Target, an AraC family transcriptional regulator from Balneola sp. (possibly a single domain): MHKIENAVDILGEHITRVTTVAEWAELMGYSSADYFSKKVKTHYGCSPKEIYIQQKIKKIKECLRTSPDDIYYCIARELGFANDTALYKFVNRHTGMCIGSLKRESEKGV

Starting nanobody, numbered sequentially along the chain: QVQLVESGGGLVQVGGSLRLSCVVSGSYLSDANMGWYRQAPGKRREMVADILALDLKLYAGSVKGRFTISRDNAKKTSYLQMNNVKPEDTGVYYCRLNYRRDYWGQGTQVTVSS

Modelled complex:
């Protein structure tokens, strides 16, 4: 059983296998996804979905930085997407960018 | 080589305000998670505020409405604006950068006195 204050970091460490809030709850040792979701919102002030999207995009950018442009299907499968089309839709929906633009963004330093 | 240096800590009266700064030296990526954590004597280090990869801001319940986290990428700096401070805010405040791995500053002491 993990404490709720570690939920965001634990999600990040397992983001490649976690695809639903229920799976995140199970990883944290909660038997109820609804109860876990309430705990997350109370502790962090944000919904589990909002946090998940942040961590998933962060991981996608990390993978894009280290991979050749022509293996996006492999990246999609490794990150739990059904195919590269599902990955492209997720990226566009949550960043407003196509995958190639996100890759270029991911390579820029501060 | 990434290094984090906190500043702005010190003594502040109950109800007062203090602004902490964390300057990052070295190269990192704009999607890094940046945050502030604190440790009171005899307690574990706890999250105070975080900015996640797409600028979602998270706050511990005990500081919501009183503290504000922000960052300025041009200056490679994150800020924690602490308003209406309370005795329980006393502790060592650490800047965190999560990019590939965790980077932590050395900490800056904040002491709230009546």
């Amino acid at each position: 059983m993990h404490k709720i204050e570690n939920a965001v970091d634990i999600l990040g460490e397992h983001i490649t296998r976690v695809t639903t809030v229920a799976e995140w709850a199970e990883l944290m040792g909660y038997s109820s996804a609804d109860y876990f979701s309430k705990k997350v919102k109370t502790h962090y002030g944000c919904s589990p979905k909002e946090i998940y999207i942040q961590q998933k995009i962060k991981k996608i950018k990390e993978c894009l930085r280290t991979s050749p442009d022509d293996i996006y299907y492999c990246i999609a499968r490794e990150l739990g997407f059904a195919n590269d089309t599902a990955l492209y839709k997720f990226v566009n929906r949550h960043t407003g960018m196509c995958i190639g633009s996100l890759k270029r963004e991911s390579e820029k330093g501060v | 080589q990434v290094q984090l240096v906190e500043s702005g800590g010190g003594l502040v009266q109950v109800g007062g305000s203090l602004r902490l700064s964390c300057v990052v030296s070295g190269s990192y990526l704009s999607d890094a998670n940046m945050g502030w954590y604190r440790q009171a004597p005899g307690k574990r280090r706890e999250m105070v505020a975080d900015i996640l990869a797409l600028d979602l801001k998270l706050y511990a319940g005990s500081v919501k409405g009183r503290f504000t986290i922000s960052r300025d990428n041009a200056k490679k700096t994150s800020y924690l604006q602490m308003n209406n401070v309370k005795p329980e805010d006393t502790g060592v405040y650490y800047c965190r950068l999560n990019y590939r791995r965790d980077y932590w500053g050395q900490g800056t002491q904040v002491t709230v006195s009546s």

The starting design laid CDR2 against the target's helical Glu50–Ile57 stretch and nearby Tyr44 and Cys46. CDR1 reached target Gln55, Lys58, Lys61, Arg65 and the terminal Val110, while CDR3 contacted Asp9 and Lys58. Nothing was measured in a lab; all structures and effects were computed.

## Y28M/A53G

Y28M/A53G was predicted to weaken binding greatly, and no reliable pose emerged. In the parent, CDR1 Tyr28 lay against target Val110, while CDR2 Ala53 touched Lys58 and hydrogen-bonded through its backbone to Gln54. Glycine may have loosened CDR2, but neither substitution was tested alone.

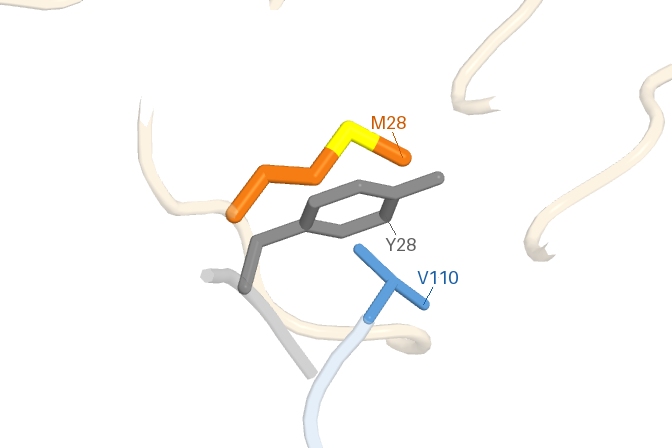
Y28M beside target Val110, with the old side chain gray, the new one orange and target residues blue. Each close-up shows one of several predicted models, with close polar atoms joined by dashes; a bond that most other predictions lack is treated as absent in the text.

## L56D/L58I

Predicted affinity was far lower for L56D/L58I, which could not be placed with confidence. These CDR2 leucines had together covered target Tyr44, Cys46, Glu50, Ile51 and Gln54. Aspartate would bring a charge onto a largely nonpolar patch, beside the like-charged Glu50.

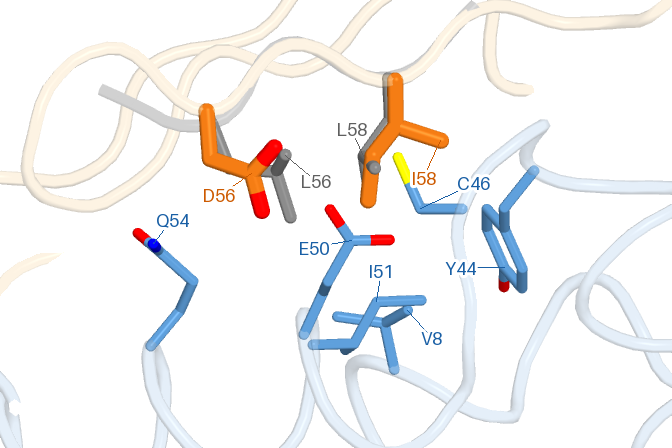
L56D/L58I overlaid on the parent's pose, near target Tyr44, Cys46, Glu50 and Ile51.

## R96Q/R100L

In CDR3, R96Q/R100L was computed to be highly unfavorable, leaving the pose uncertain. Arg96 had formed a salt bridge with target Asp9, whereas Arg100 sat near the like-charged Arg65. Any relief of that repulsion may have been outweighed by losing the bridge.

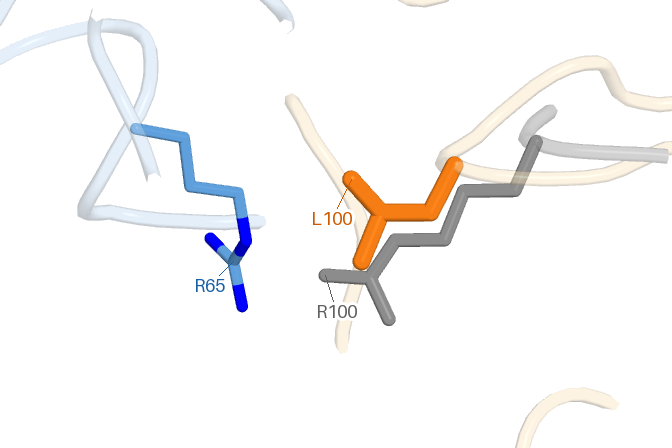
R100L beside target Arg65.

## L54H

L54H was expected to reduce affinity sharply and gave no dependable pose. CDR2 Leu54 had rested on target Gln54 and Ile57, with a backbone hydrogen bond to Gln54. A flat, polar imidazole probably could not reproduce that aliphatic fit.

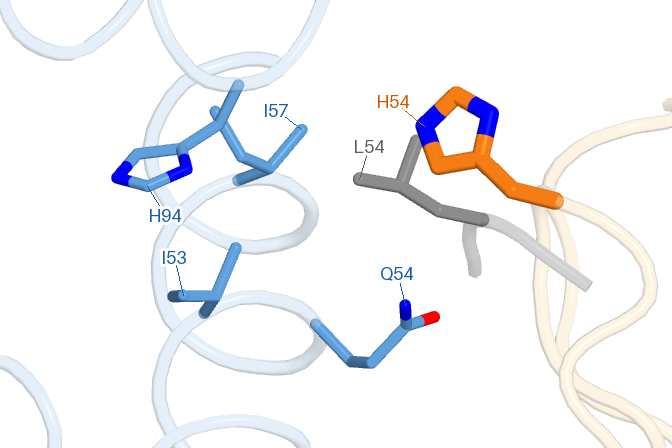
L54H overlaid on the parent's pose, among target Ile53, Gln54, Ile57 and His94.

## L58I

Alone, L58I was predicted to be tolerated, with little change from the parent. Isoleucine kept the contact with target Tyr44 but lost Cys46 and Ile51, which this position apparently did not need. That pointed to L56D as the likely source of the damage in L56D/L58I.

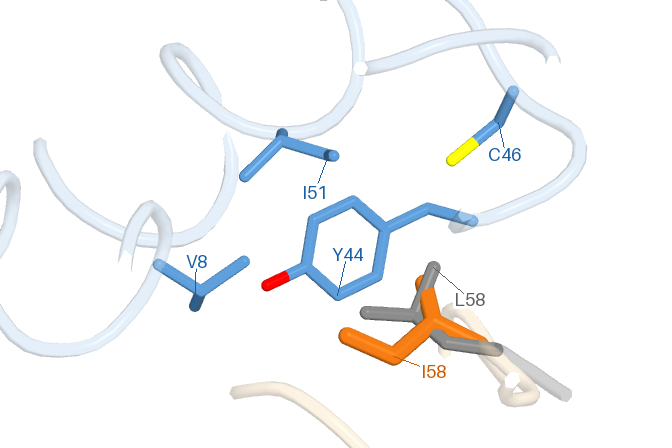
L58I near target Tyr44, Cys46 and Ile51.

## L56N

L56N was predicted to be severely damaging, and the complex could not be modelled reliably. Asparagine is close to leucine in size and carries no charge, so polarity alone seemed enough to spoil the packing against target Cys46, Glu50, Ile51 and Gln54.

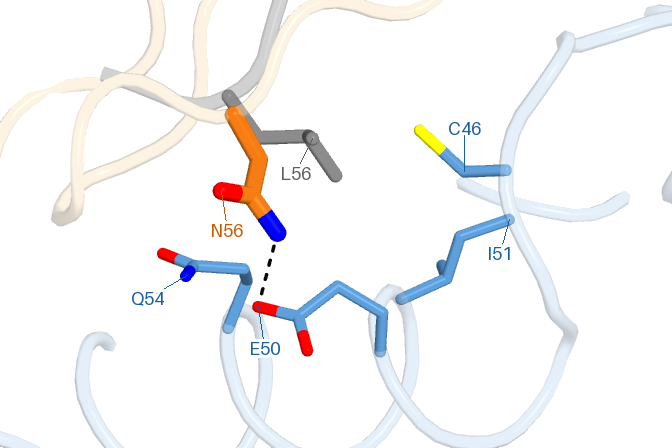
L56N among target Cys46, Glu50, Ile51 and Gln54.

## N33Q

With N33Q in CDR1, predicted affinity was essentially unchanged. The longer amide still hydrogen-bonded to target Gln55, though it no longer leaned on Lys58. Keeping the polar contact appeared sufficient.

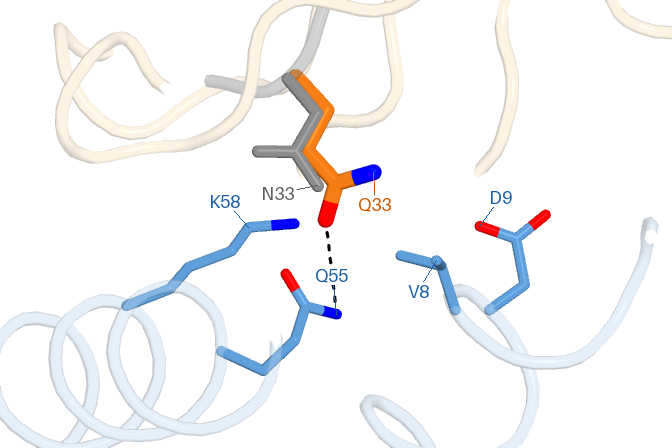
N33Q near target Gln55 and Lys58.

## Y28L

Y28L was computed to be neutral. Leucine preserved both the packing and the main-chain hydrogen bond with target Val110, suggesting that an aromatic ring was unnecessary. Elsewhere, binder Tyr99 gained a hydrogen bond and packing with target Arg65, without net benefit.

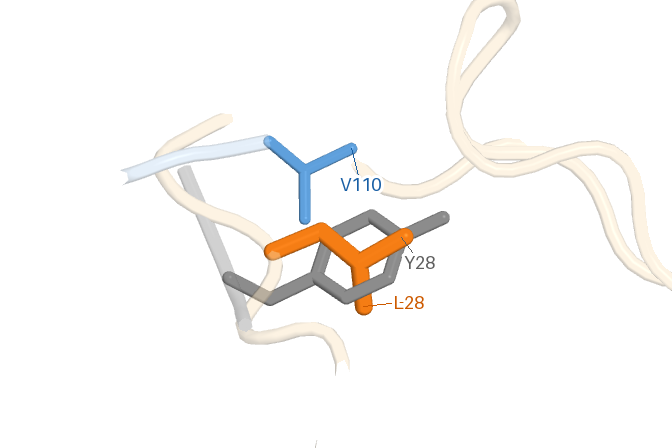
Y28L beside target Val110.

## Y28F/Y99D

Y28F/Y99D was predicted to strengthen binding, and this mutant became the parent. Phe28 retained tyrosine's contacts with target Val110. In CDR3, Tyr99 had only grazed target Lys58 and Arg65, whereas Asp99 made a hydrogen bond involving backbone with Lys58. An acid plausibly suited these basic surroundings, although the gain could not be assigned to either substitution.

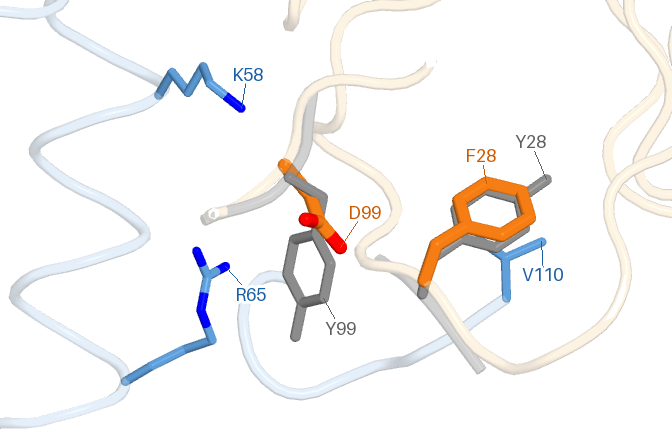
Y28F/Y99D with target Lys58, Arg65 and Val110.

## L52I

The CDR2 substitution L52I was expected to reduce affinity substantially. In the current parent, Leu52 touched target Val8 and Gln54; isoleucine kept only Gln54. Hydrogen bonds from binder Asn33, Ala53 and Asp99 to target Gln55, Gln54 and Lys58, respectively, disappeared. New contacts, including an Asn33 hydrogen bond to target Lys58, did not compensate. Branching nearer the backbone may have shifted the loop.

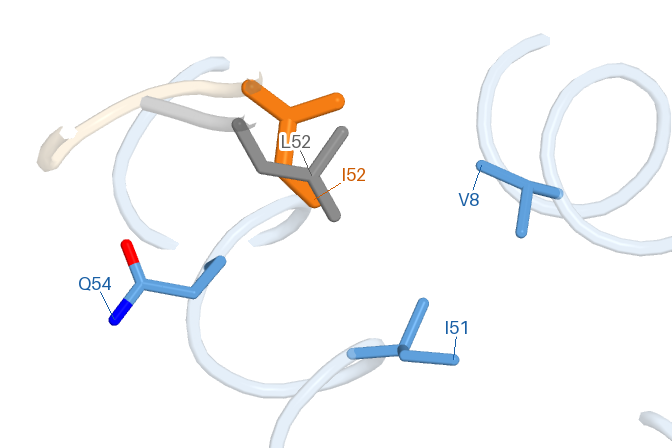
L52I near target Val8, Ile51 and Gln54.

## L54F

For L54F, predicted affinity fell steeply and no trustworthy pose remained. Phenylalanine is hydrophobic, yet it fared poorly as histidine had. The site against target Gln54 and Ile57 therefore seemed to need leucine's shape as well as its nonpolar character.

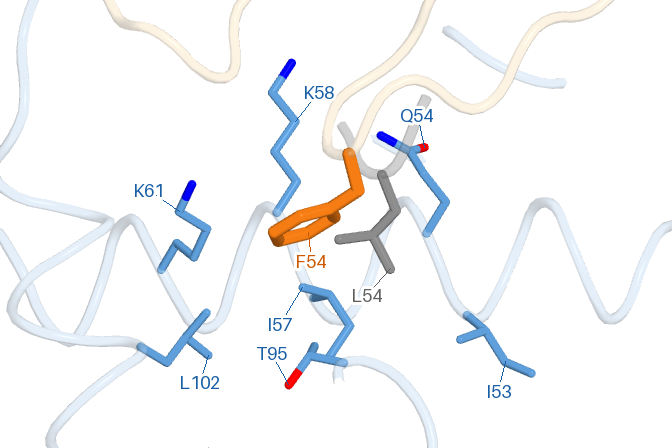
L54F near target Ile53, Gln54, Ile57 and Lys58.

## S30T/L56G

S30T/L56G was computed to be unfavorable. In CDR1, where Ser30 had made only glancing contact, Thr30 met target Lys108 and Gly109 and formed a main-chain hydrogen bond with Lys108. Gly56, however, gave up leucine's packing and merely brushed target Gln54. Binder Leu52 traded target Val8 for Ile51, and Ala53 lost its hydrogen bond. Uncovering the nonpolar patch was the likelier cause, though neither substitution was isolated.

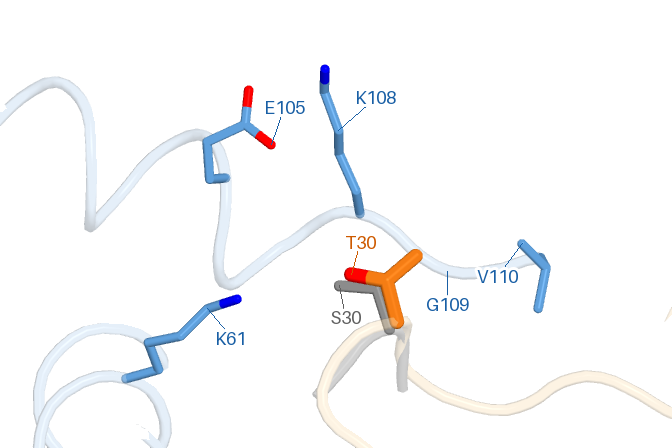
S30T near target Lys61, Lys108, Gly109 and Val110.

## Y59S

Y59S in CDR2 was predicted to be advantageous and was carried forward into the parent. Tyrosine and serine made the same backbone-to-backbone hydrogen bond with target Tyr44, so the contacts did not explain the improvement.

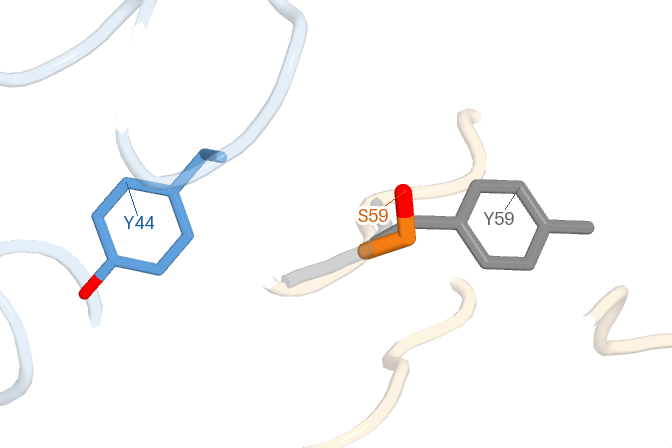
Y59S beside target Tyr44.

## R96H

R96H was predicted to weaken binding drastically. The salt bridge to target Asp9 vanished, and histidine found no lasting contact. Shorter and mostly uncharged, it probably could not stand in for arginine, consistent with the earlier R96Q/R100L result.

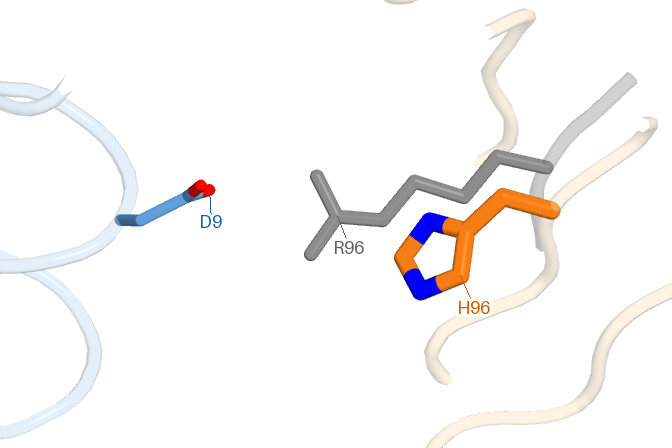
R96H near target Asp9.

## A53F

A53F was computed to be strongly unfavorable. The ring reached beyond target Lys58 to Ile57 and Lys61, but the backbone hydrogen bond to Gln54 was lost. Binder Asp31 also lost its salt bridge to target Arg65, and Asn33 its packing on Lys58, while Ser30, Asp31 and Asn98 made new contacts with the two lysines. The added bulk appeared to rearrange the interface at a net cost.

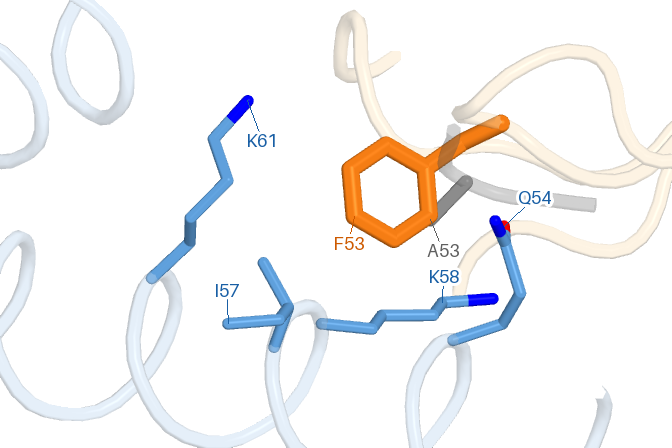
A53F among target Gln54, Ile57, Lys58 and Lys61.

## G26S/D31Y

G26S/D31Y in CDR1 left predicted affinity about level, and the parent was retained. Ser26 lost glycine's faint contact with target Val110, while neighboring Ser27 gained a hydrogen bond to the Val110 backbone. Tyr31 gave up aspartate's salt bridge to target Arg65 but spread across Lys58, Lys61 and Glu62, and binder Asn98 lost its backbone hydrogen bond to Lys58. Gains and losses may have cancelled.

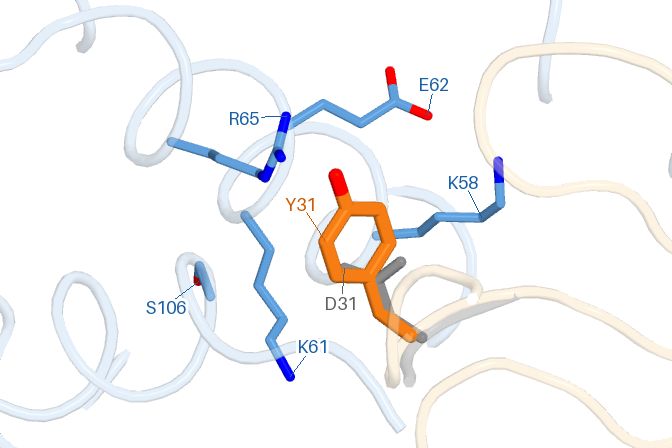
D31Y among target Lys58, Lys61, Glu62 and Arg65.

## The resulting design

The best design was Y28F/Y59S/Y99D: QVQLVESGGGLVQVGGSLRLSCVVSGSFLSDANMGWYRQAPGKRREMVADILALDLKLSAGSVKGRFTISRDNAKKTSYLQMNNVKPEDTGVYYCRLNDRRDYWGQGTQVTVSS

Its predicted affinity was far higher than the starting design's, and its interface was modelled confidently. The original CDR2 contacts persisted, and binder Arg100 now formed a salt bridge with target Glu62.

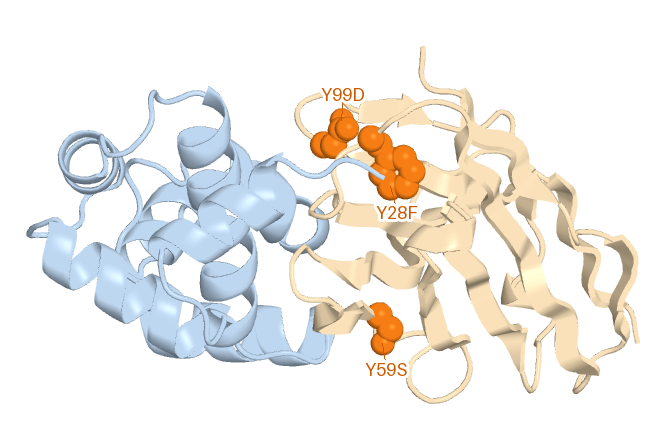
The final complex, with the target pale blue, the binder pale orange and side chains differing from the start as orange spheres.

## What the target wanted

The predictions favored a closely fitted, aliphatic CDR2: Leu52 against target Gln54, a small Ala53 beside Lys58, Leu54 on Gln54 and Ile57, and Leu56 over Cys46 and Ile51. They also favored the long, positive Arg96 opposite target Asp9.

Other binder positions were more permissive. Position 28 accepted tyrosine, leucine or phenylalanine against target Val110, position 33 either amide facing Gln55, and position 58 leucine or isoleucine on Tyr44. Predicted gains came from Ser59 and from Phe28 together with Asp99.

The substitutions to avoid, by these predictions, were isoleucine at binder position 52, rings at 53 or 54, polar residues and probably glycine at 56, and loss of arginine at 96.